Student: The target is peroxisomal protein 2 from Schizosaccharomyces pombe: MTHNTMLQRFNGLLEPTHLYIVSVVAYSACNRPDKISGIAKEAMEHVGPSIYPKLREALVKSSPLVGFPRTINSLREMTTNIPPPFPDEFARAADADIDTGKRGKIYFEKTYGKVTQRVLRSMQSSSLDLANIALDYAYGKVLSFNEVVSPLETSLMIIAALVPQDVNPQLRGHLKGALNHGATKEQVMSARNIALEISKECGIQFKGDIETL

The starting antibody Fv, numbered sequentially along each chain, is: VH: EVQLVQSGAEVKKPGSSVKVSCKASGGTFSSYAISWVRQAPGQGLEWMGVIIPIFGTANYAQKFQGRVTITADESTSTAYMELSSLRSEDTAVYYCARDLWFGEDYFDYWGQGTLVTVSS VL: NFMLTQPHSVSESPGKTVTISCTRSSGSIADNYVQWYQQRPGSAPTTVIYEDNQRPSGVPDRFSGSIDSSSNSASLTISGLKTEDEADYYCQSYDSSNHEWVFGGGTKLTVL

Folding the sequences together gives this model.
Amino acid sequence: MTHNTMLQRFNGLLEPTHLYIVSVVAYSACNRPDKISGIAKEAMEHVGPSIYPKLREALVKSSPLVGFPRTINSLREMTTNIPPPFPDEFARAADADIDTGKRGKIYFEKTYGKVTQRVLRSMQSSSLDLANIALDYAYGKVLSFNEVVSPLETSLMIIAALVPQDVNPQLRGHLKGALNHGATKEQVMSARNIALEISKECGIQFKGDIETL
Amino acid sequence: EVQLVQSGAEVKKPGSSVKVSCKASGGTFSSYAISWVRQAPGQGLEWMGVIIPIFGTANYAQKFQGRVTITADESTSTAYMELSSLRSEDTAVYYCARDLWFGEDYFDYWGQGTLVTVSS
Amino acid sequence: NFMLTQPHSVSESPGKTVTISCTRSSGSIADNYVQWYQQRPGSAPTTVIYEDNQRPSGVPDRFSGSIDSSSNSASLTISGLKTEDEADYYCQSYDSSNHEWVFGGGTKLTVL
Repeated sequence: MTHNTMLQRFNGLLEPTHLYIVSVVAYSACNRPDKISGIAKEAMEHVGPSIYPKLREALVKSSPLVGFPRTINSLREMTTNIPPPFPDEFARAADADIDTGKRGKIYFEKTYGKVTQRVLRSMQSSSLDLANIALDYAYGKVLSFNEVVSPLETSLMIIAALVPQDVNPQLRGHLKGALNHGATKEQVMSARNIALEISKECGIQFKGDIETL
Repeated sequence: EVQLVQSGAEVKKPGSSVKVSCKASGGTFSSYAISWVRQAPGQGLEWMGVIIPIFGTANYAQKFQGRVTITADESTSTAYMELSSLRSEDTAVYYCARDLWFGEDYFDYWGQGTLVTVSS
Repeated sequence: NFMLTQPHSVSESPGKTVTISCTRSSGSIADNYVQWYQQRPGSAPTTVIYEDNQRPSGVPDRFSGSIDSSSNSASLTISGLKTEDEADYYCQSYDSSNHEWVFGGGTKLTVL
């Protein structure tokens, strides 16, 4: 086994900032918080200290997908092993003055385009409350806040969070949704392939092939 | 390669029920929905309903509500459509189709069809 | 429910171009994706256009789909017609209000 950096290991698949976002979120989803600080250190050395708040926000944004316990442990690994280069702040403080529910709905509709209503109906048929929580909380409060991690970067993060979970229907929607948020086909497939390779390293067992574009 | 293989032709009497199977191979069964479509002789295609295996839920066309039951068995990668209280106008070829429900909105593969003949 | 109306039949010579229309009776054709299926005699349908204008792998580029919001219709266009294109063609779209798939009535294409 080589001791390659993430940049060497996945050379040329994504620009460095996107690579590091995808990598930390994929390991978090695999319940490997022990990998996070090493990746964050590499990211700061290669990109500079400005990537630290992006990685923190990417992990925060992943929480509706990865779950709070794994996200908490991943953030703790980063903060306890790396002195934060900037003070922590309430990134969403200004959201108190806006309608985040409307922002989330617009983001959801951009993600799914013409299939929005069928996706919504499918969630509602399982649970009205869950569908409402997904729109108001996951999309409204979390995913549609794009001042630190852009819509494109958010979409790559979502792919990284979903691949380890073996949830092809939801992954399919977000592979296509990433294109709607401005990612290229190459960026989408790279994020998917990096997350898949990380998942295999972490011993994740899949029922079958992982969705592609 | 994705394949949907259906059970064989059936002859049924009015008032009885029929259950058609659709076995999927070449993909991850839980990743897709299975829709059922029928085609009476010389007629067009008519959607009957869908099963979404990951949720275990089925949705039915209003016309068939109360007479159709669609189920799935993930362990065998098989979907089933059961139509009860059969009438002569239920004579048709019944197709299953792989339905890309979450994020994409079309049928990408179809079964070979199952002829159900309802006659006394 | 809305209906999708197709011409009952169309015919054209090999090498020529045919267009099959699919008109939505209420609501906008642009609100939901339109698919096109080809069904040869005695065979199951196969997908030739999905998501308005996309071709599955293996479908030749002489098949194309389009949407016209002003006439509230979708169209399947087949250029360079071949005798093997002789089949029934169905459009399909999703009814978001009733949560049902809707098929058009079908069009029989005769090639010469």

How does it sit?

Tutor: Every structure and outcome here is computed, and none is confirmed by measurement. Heavy Trp101 and Phe102 lie against the target around Pro169. Heavy Asp99 and Asp105 form salt bridges with target Arg118, while light Glu51 and Asp52 pair with target Lys176 and Lys114.

Student: Characterise the outcome of heavy Tyr106Ala + heavy Tyr109Ile + light Ser96Tyr. Neither tyrosine steadily touches the target; the serine rests on target Gln117.

Tutor: Predicted binding is greatly impaired, so we keep the starting design. The pose is too uncertain for contacts to explain why. Perhaps the original tyrosines support the binding loop, or the new one crowds the interface.

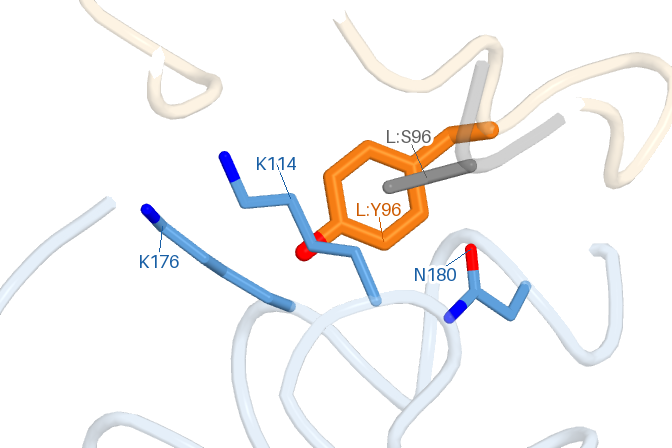
Light Ser96Tyr, with the old binder overlaid on the new pose, shows the old side chain in gray, the new in orange, and target Lys114, Lys176 and Asn180 in blue. The close-ups each come from a single predicted structure, whose polar contacts are dashed; the text counts only contacts that most of the models share.

Student: Heavy Thr28 grazes the target around Lys207, and heavy Ser31 hydrogen-bonds to target Asn168 and Arg172. If we make heavy Thr28Arg + Ser31Asp, do we lose affinity?

Tutor: No, we are predicted to gain it, making this the best design so far. The arginine pairs with target Asp166 and lies against Lys207; the aspartate keeps both bonds and adds packing on target Asn168. Either substitution could be responsible.

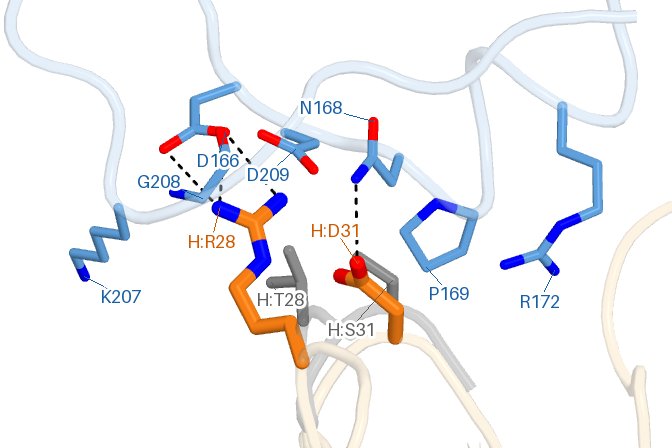
Heavy Thr28Arg + Ser31Asp is shown with target Asp166, Asn168, Arg172 and Lys207.

Student: Tell me whether heavy Asp105Val + light Ser96Asn affects binding. The aspartate contacts target Val115 and Arg118, the serine target Gln117.

Tutor: It doesn't appear to in the prediction, so neither is kept. Packing on target Val115 and Gln117 survives, but the valine cannot form a salt bridge. A new backbone hydrogen bond between heavy Leu100 and target Arg118 may compensate.

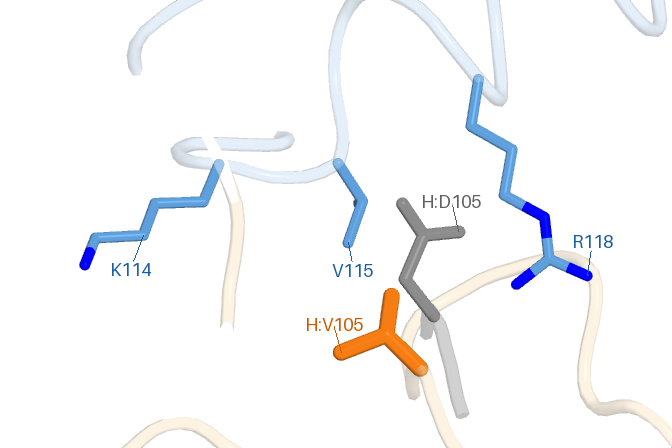
Heavy Asp105Val is shown with target Lys114, Val115 and Arg118.

Student: Heavy Arg28 contacts target Asp166 and Lys207; heavy Asn59 has no steady partner. Is the heavy Arg28Thr + Asn59Tyr candidate going to bind worse?

Tutor: No, about equally as modelled, and it is set aside. The salt bridge goes, while the tyrosine meets target Arg121 and hydrogen-bonds to Ser125. These may cancel, or the bridge may matter little.

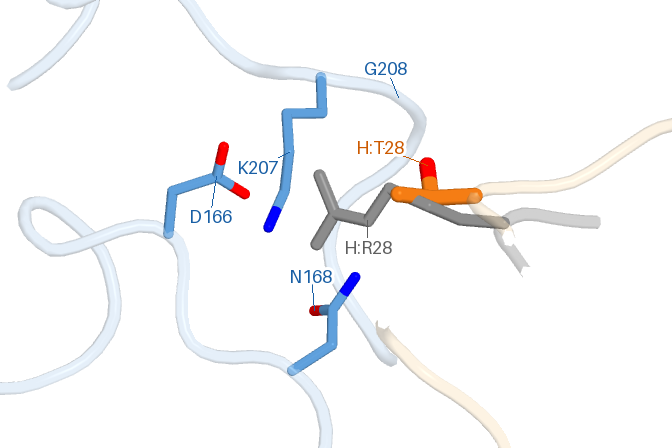
Heavy Arg28Thr appears beside target Asp166 and Lys207.

Student: Heavy Ala33 makes no steady contact; heavy Glu104 touches target Arg172 and pairs with Lys176. True or false: heavy Ala33Thr + Glu104Tyr makes a weaker binder.

Tutor: False, predicted binding is slightly stronger, and both carry forward. The tyrosine lies against target Arg172 and Lys176, with a backbone hydrogen bond to Arg118, which the threonine only brushes. A ring plausibly suits those long basic side chains, though its effect isn't isolated.

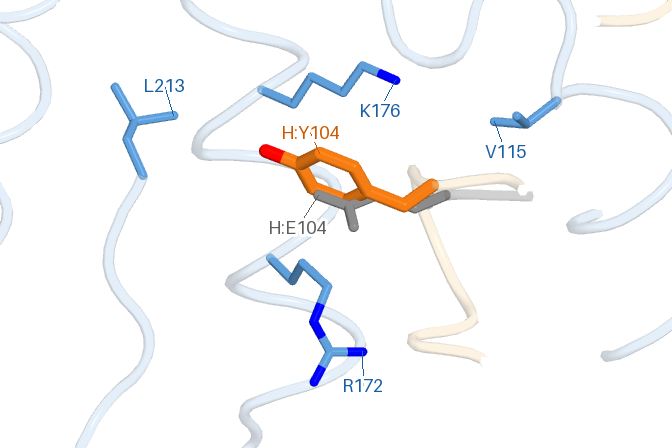
Heavy Glu104Tyr is shown with target Val115, Arg172 and Lys176.

Student: Characterise heavy Leu100Asp + light Tyr33Trp + light Asp52Glu + light Tyr94Glu. In order, the old residues contact target Arg172, Lys114 with Val115, Lys114, and Arg118.

Tutor: Predicted binding is probably impaired, so we keep none. Heavy Asp100 pairs with target Arg172, and light Glu94 with target Arg118 and Arg121. However, heavy Asp99 loses its bridge and light Trp33 misses target Val115. The acids may be competing for target Arg118.

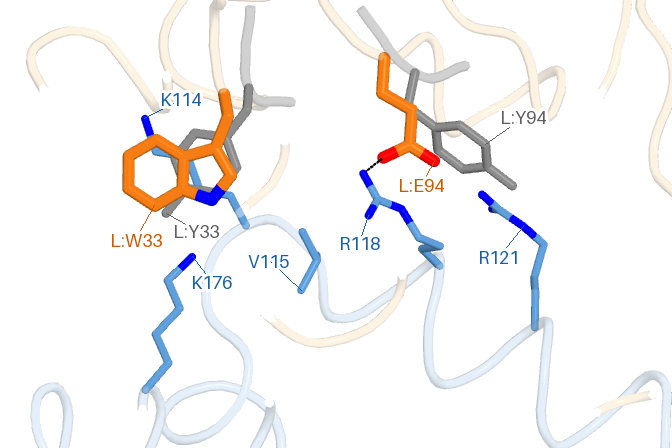
Light Tyr33Trp + Tyr94Glu appears with target Lys114, Val115, Arg118 and Arg121.

Student: Do we lose affinity with heavy Thr33Ala + heavy Trp101Tyr + heavy Phe102Trp + light Tyr33Trp? On the target, the threonine grazes Arg118; the tryptophan contacts Ser122, Pro169 and Arg172; the phenylalanine Tyr112, Val119, Pro169 and Gln170; and the tyrosine Lys114 and Val115.

Tutor: No, computed affinity rises slightly, and all four carry forward. Heavy Trp102 keeps the phenylalanine's contacts, reaches target Ser122 and Met123, and hydrogen-bonds to target Tyr112. The other three positions shed contacts. That suggests, without proving it, that the larger ring with its NH donor fills this site better.

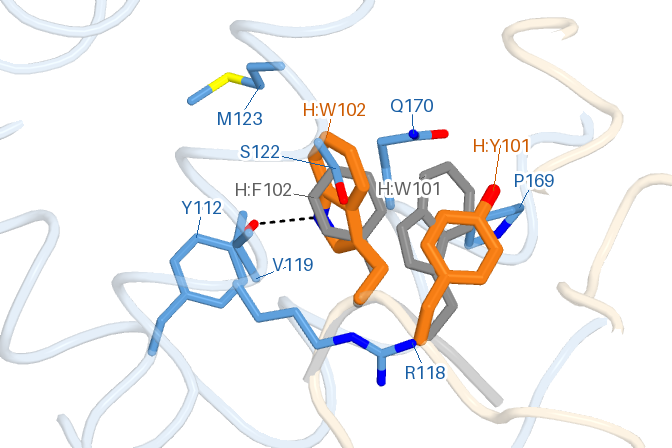
Heavy Trp101Tyr + Phe102Trp is shown with target Tyr112, Val119, Ser122, Met123 and Pro169.

Student: Heavy Thr57 skims target Ser125, and light Ala30 has a backbone hydrogen bond to target Lys114. Tell me whether heavy Thr57Ser + light Ala30Trp affects binding.

Tutor: It isn't predicted to, so the best design so far stands. The serine hydrogen-bonds to target Ser125 and the tryptophan adds packing on target Lys114. Lost contacts with target Arg172 may offset these.

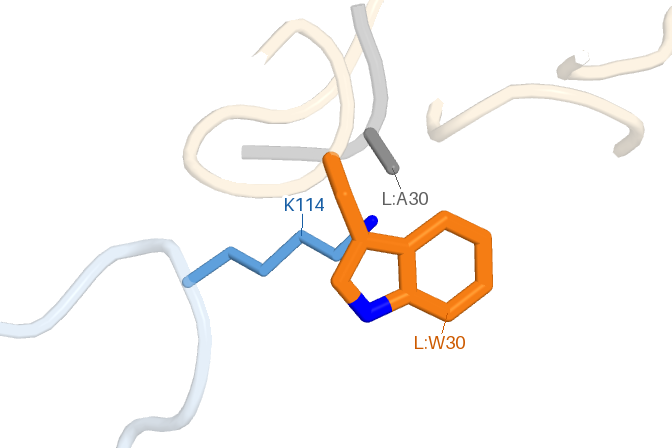
Light Ala30Trp appears beside target Lys114.

Student: Light His99 leans on target Arg121 and hydrogen-bonds to it. Is light His99Gln going to bind worse?

Tutor: No, about equally by prediction, and the histidine stays. Glutamine keeps the packing without the hydrogen bond, suggesting that bond contributes little.

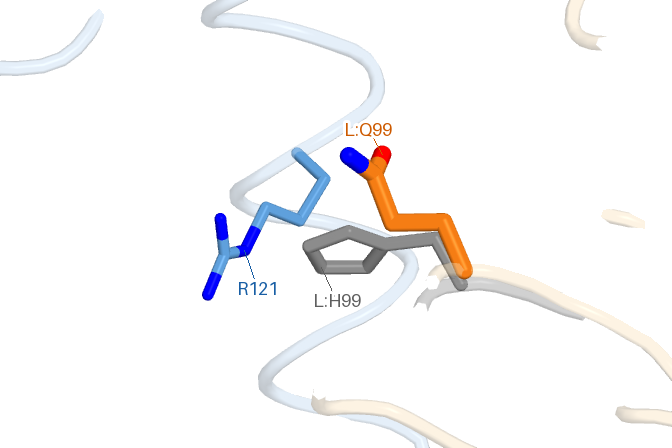
Light His99Gln appears beside target Arg121.

Student: Heavy Thr57 still skims target Ser125, and light Trp33 rests on target Lys114. True or false: heavy Thr57Ala + light Trp33Tyr weakens binding.

Tutor: False, modelled binding is slightly stronger, so both are kept. The alanine remains marginal, while the restored tyrosine regains target Val115. Tyrosine may fit here better than tryptophan, which misses that valine both times it is introduced, but it never changes alone.

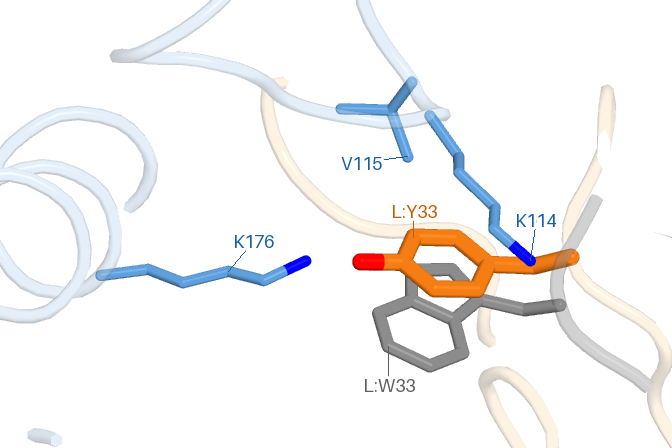
Light Trp33Tyr is shown with target Lys114, Val115 and Lys176.

Student: Characterise heavy Phe55Gly + Leu100Ile + Asp105Gln. On the target, the phenylalanine brushes Ser122 and Ser126, the leucine contacts Arg172, and the aspartate pairs with Arg118.

Tutor: Predicted binding is essentially unchanged, and none is adopted. Glycine makes no steady contact, isoleucine touches target Arg172 without leucine's backbone hydrogen bond, and glutamine trades the salt bridge for packing on target Val115. That bridge again looks dispensable.

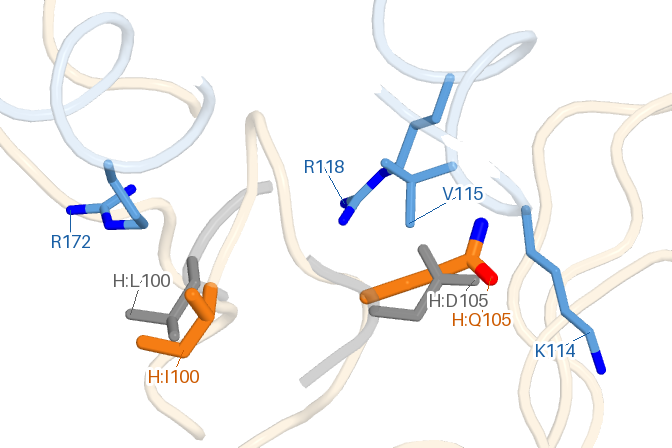
Heavy Leu100Ile + Asp105Gln appears with target Val115, Arg118 and Arg172.

Student: If we make heavy Val50Glu + heavy Ala57Thr + light Asn98Asp, do we lose affinity? Only the alanine has even a glancing contact, with target Ser125.

Tutor: No, expected affinity holds, and the best design so far stays. The glutamate adds a salt bridge to target Arg118. That arginine already has acidic partners, so another may barely repay the cost of shedding water.

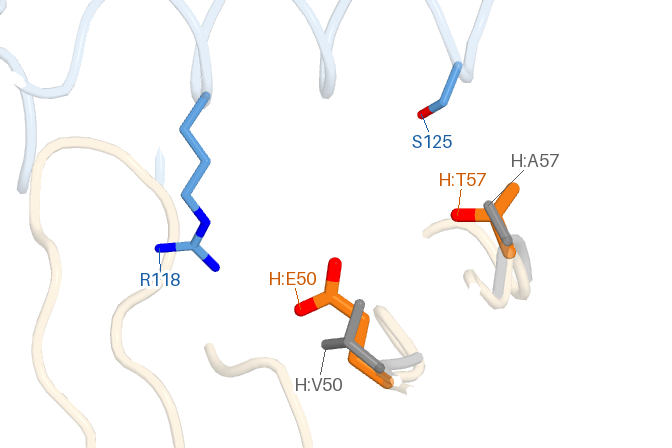
Heavy Val50Glu + Ala57Thr is shown with target Arg118 and Ser125.

Student: Tell me whether heavy Gly103Ala + heavy Tyr104Ser + light Trp101Tyr affects binding. The glycine has a backbone hydrogen bond to target Lys176, the tyrosine lies against target Arg172 and Lys176, and the tryptophan against target Arg118.

Tutor: It seems to: predicted binding weakens, and the candidate is dropped. The alanine adds contact with target Arg172, but the serine keeps only its backbone bond to target Arg118. Light Tyr101 swaps packing for a hydrogen bond, and heavy Trp102 loses its bond to target Tyr112. Reduced aromatic packing is a plausible cause, though no single substitution can be blamed.

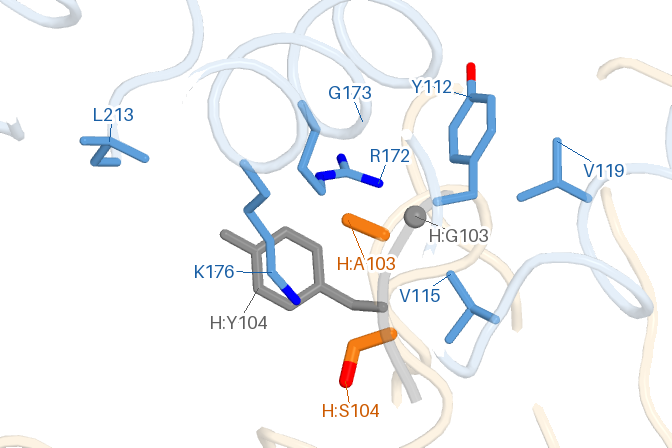
Heavy Gly103Ala + Tyr104Ser appears with target Tyr112, Arg172 and Lys176.

Student: Heavy Gly27 has no steady partner, heavy Phe55 brushes target Ser122 and Ser126, and light Asp31 grazes target Lys114. True or false: heavy Gly27Tyr + heavy Phe55Gly + light Asp31Ser weakens binding.

Tutor: False; computed binding barely shifts, and none is kept. The new residues make little or no contact, so these positions are probably peripheral.

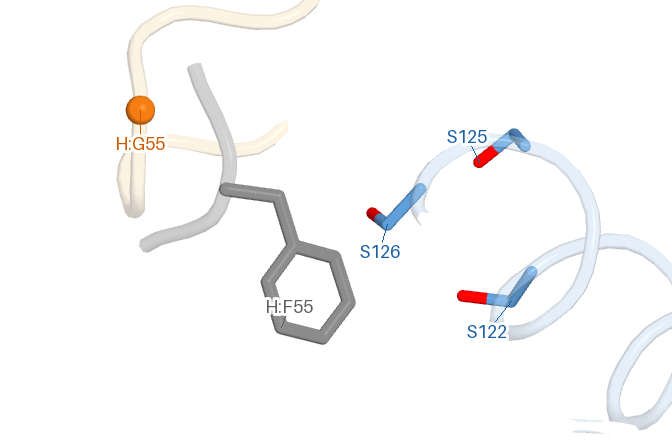
Heavy Phe55Gly is shown with target Ser122, Ser125 and Ser126.

Student: Which design is best overall?

Tutor: The one carrying heavy Thr28Arg + Ser31Asp + Thr57Ala + Trp101Tyr + Phe102Trp + Glu104Tyr, with the original light chain. It is predicted to bind far better than the start, with a confidently modelled interface. Its sequence is: VH: EVQLVQSGAEVKKPGSSVKVSCKASGGRFSDYAISWVRQAPGQGLEWMGVIIPIFGAANYAQKFQGRVTITADESTSTAYMELSSLRSEDTAVYYCARDLYWGYDYFDYWGQGTLVTVSS VL: NFMLTQPHSVSESPGKTVTISCTRSSGSIADNYVQWYQQRPGSAPTTVIYEDNQRPSGVPDRFSGSIDSSSNSASLTISGLKTEDEADYYCQSYDSSNHEWVFGGGTKLTVL

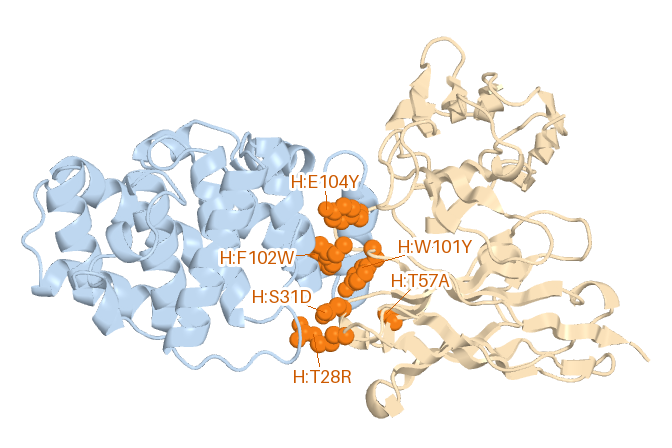
The whole final complex shows the target in pale blue and the binder in pale orange, with side chains that differ from the start as orange spheres.

Student: What does this target want from a binder?

Tutor: The predictions favor an aromatic core, though mostly on evidence from combined substitutions. That means tryptophan at heavy 102 among target Tyr112, Val119 and Met123, a ring at heavy 101 on target Pro169, and tyrosine at heavy 104 along target Arg172 and Lys176. Light Tyr33 covers target Lys114 and Val115, while light Tyr94 and Trp101 meet target Arg118.

Around that core, the favored design keeps acids at heavy 99, light 51 and light 52 facing the target's basic residues, and adds heavy Arg28 and Asp31 near target Asp166 and Asn168. Heavy 55, heavy 105 and light 99 appear tolerant. The predictions give no reason to crowd more acids around target Arg118. They caution against the combinations that shrink heavy Tyr104 and light Trp101, or that remove heavy Tyr106 and Tyr109 while enlarging light Ser96.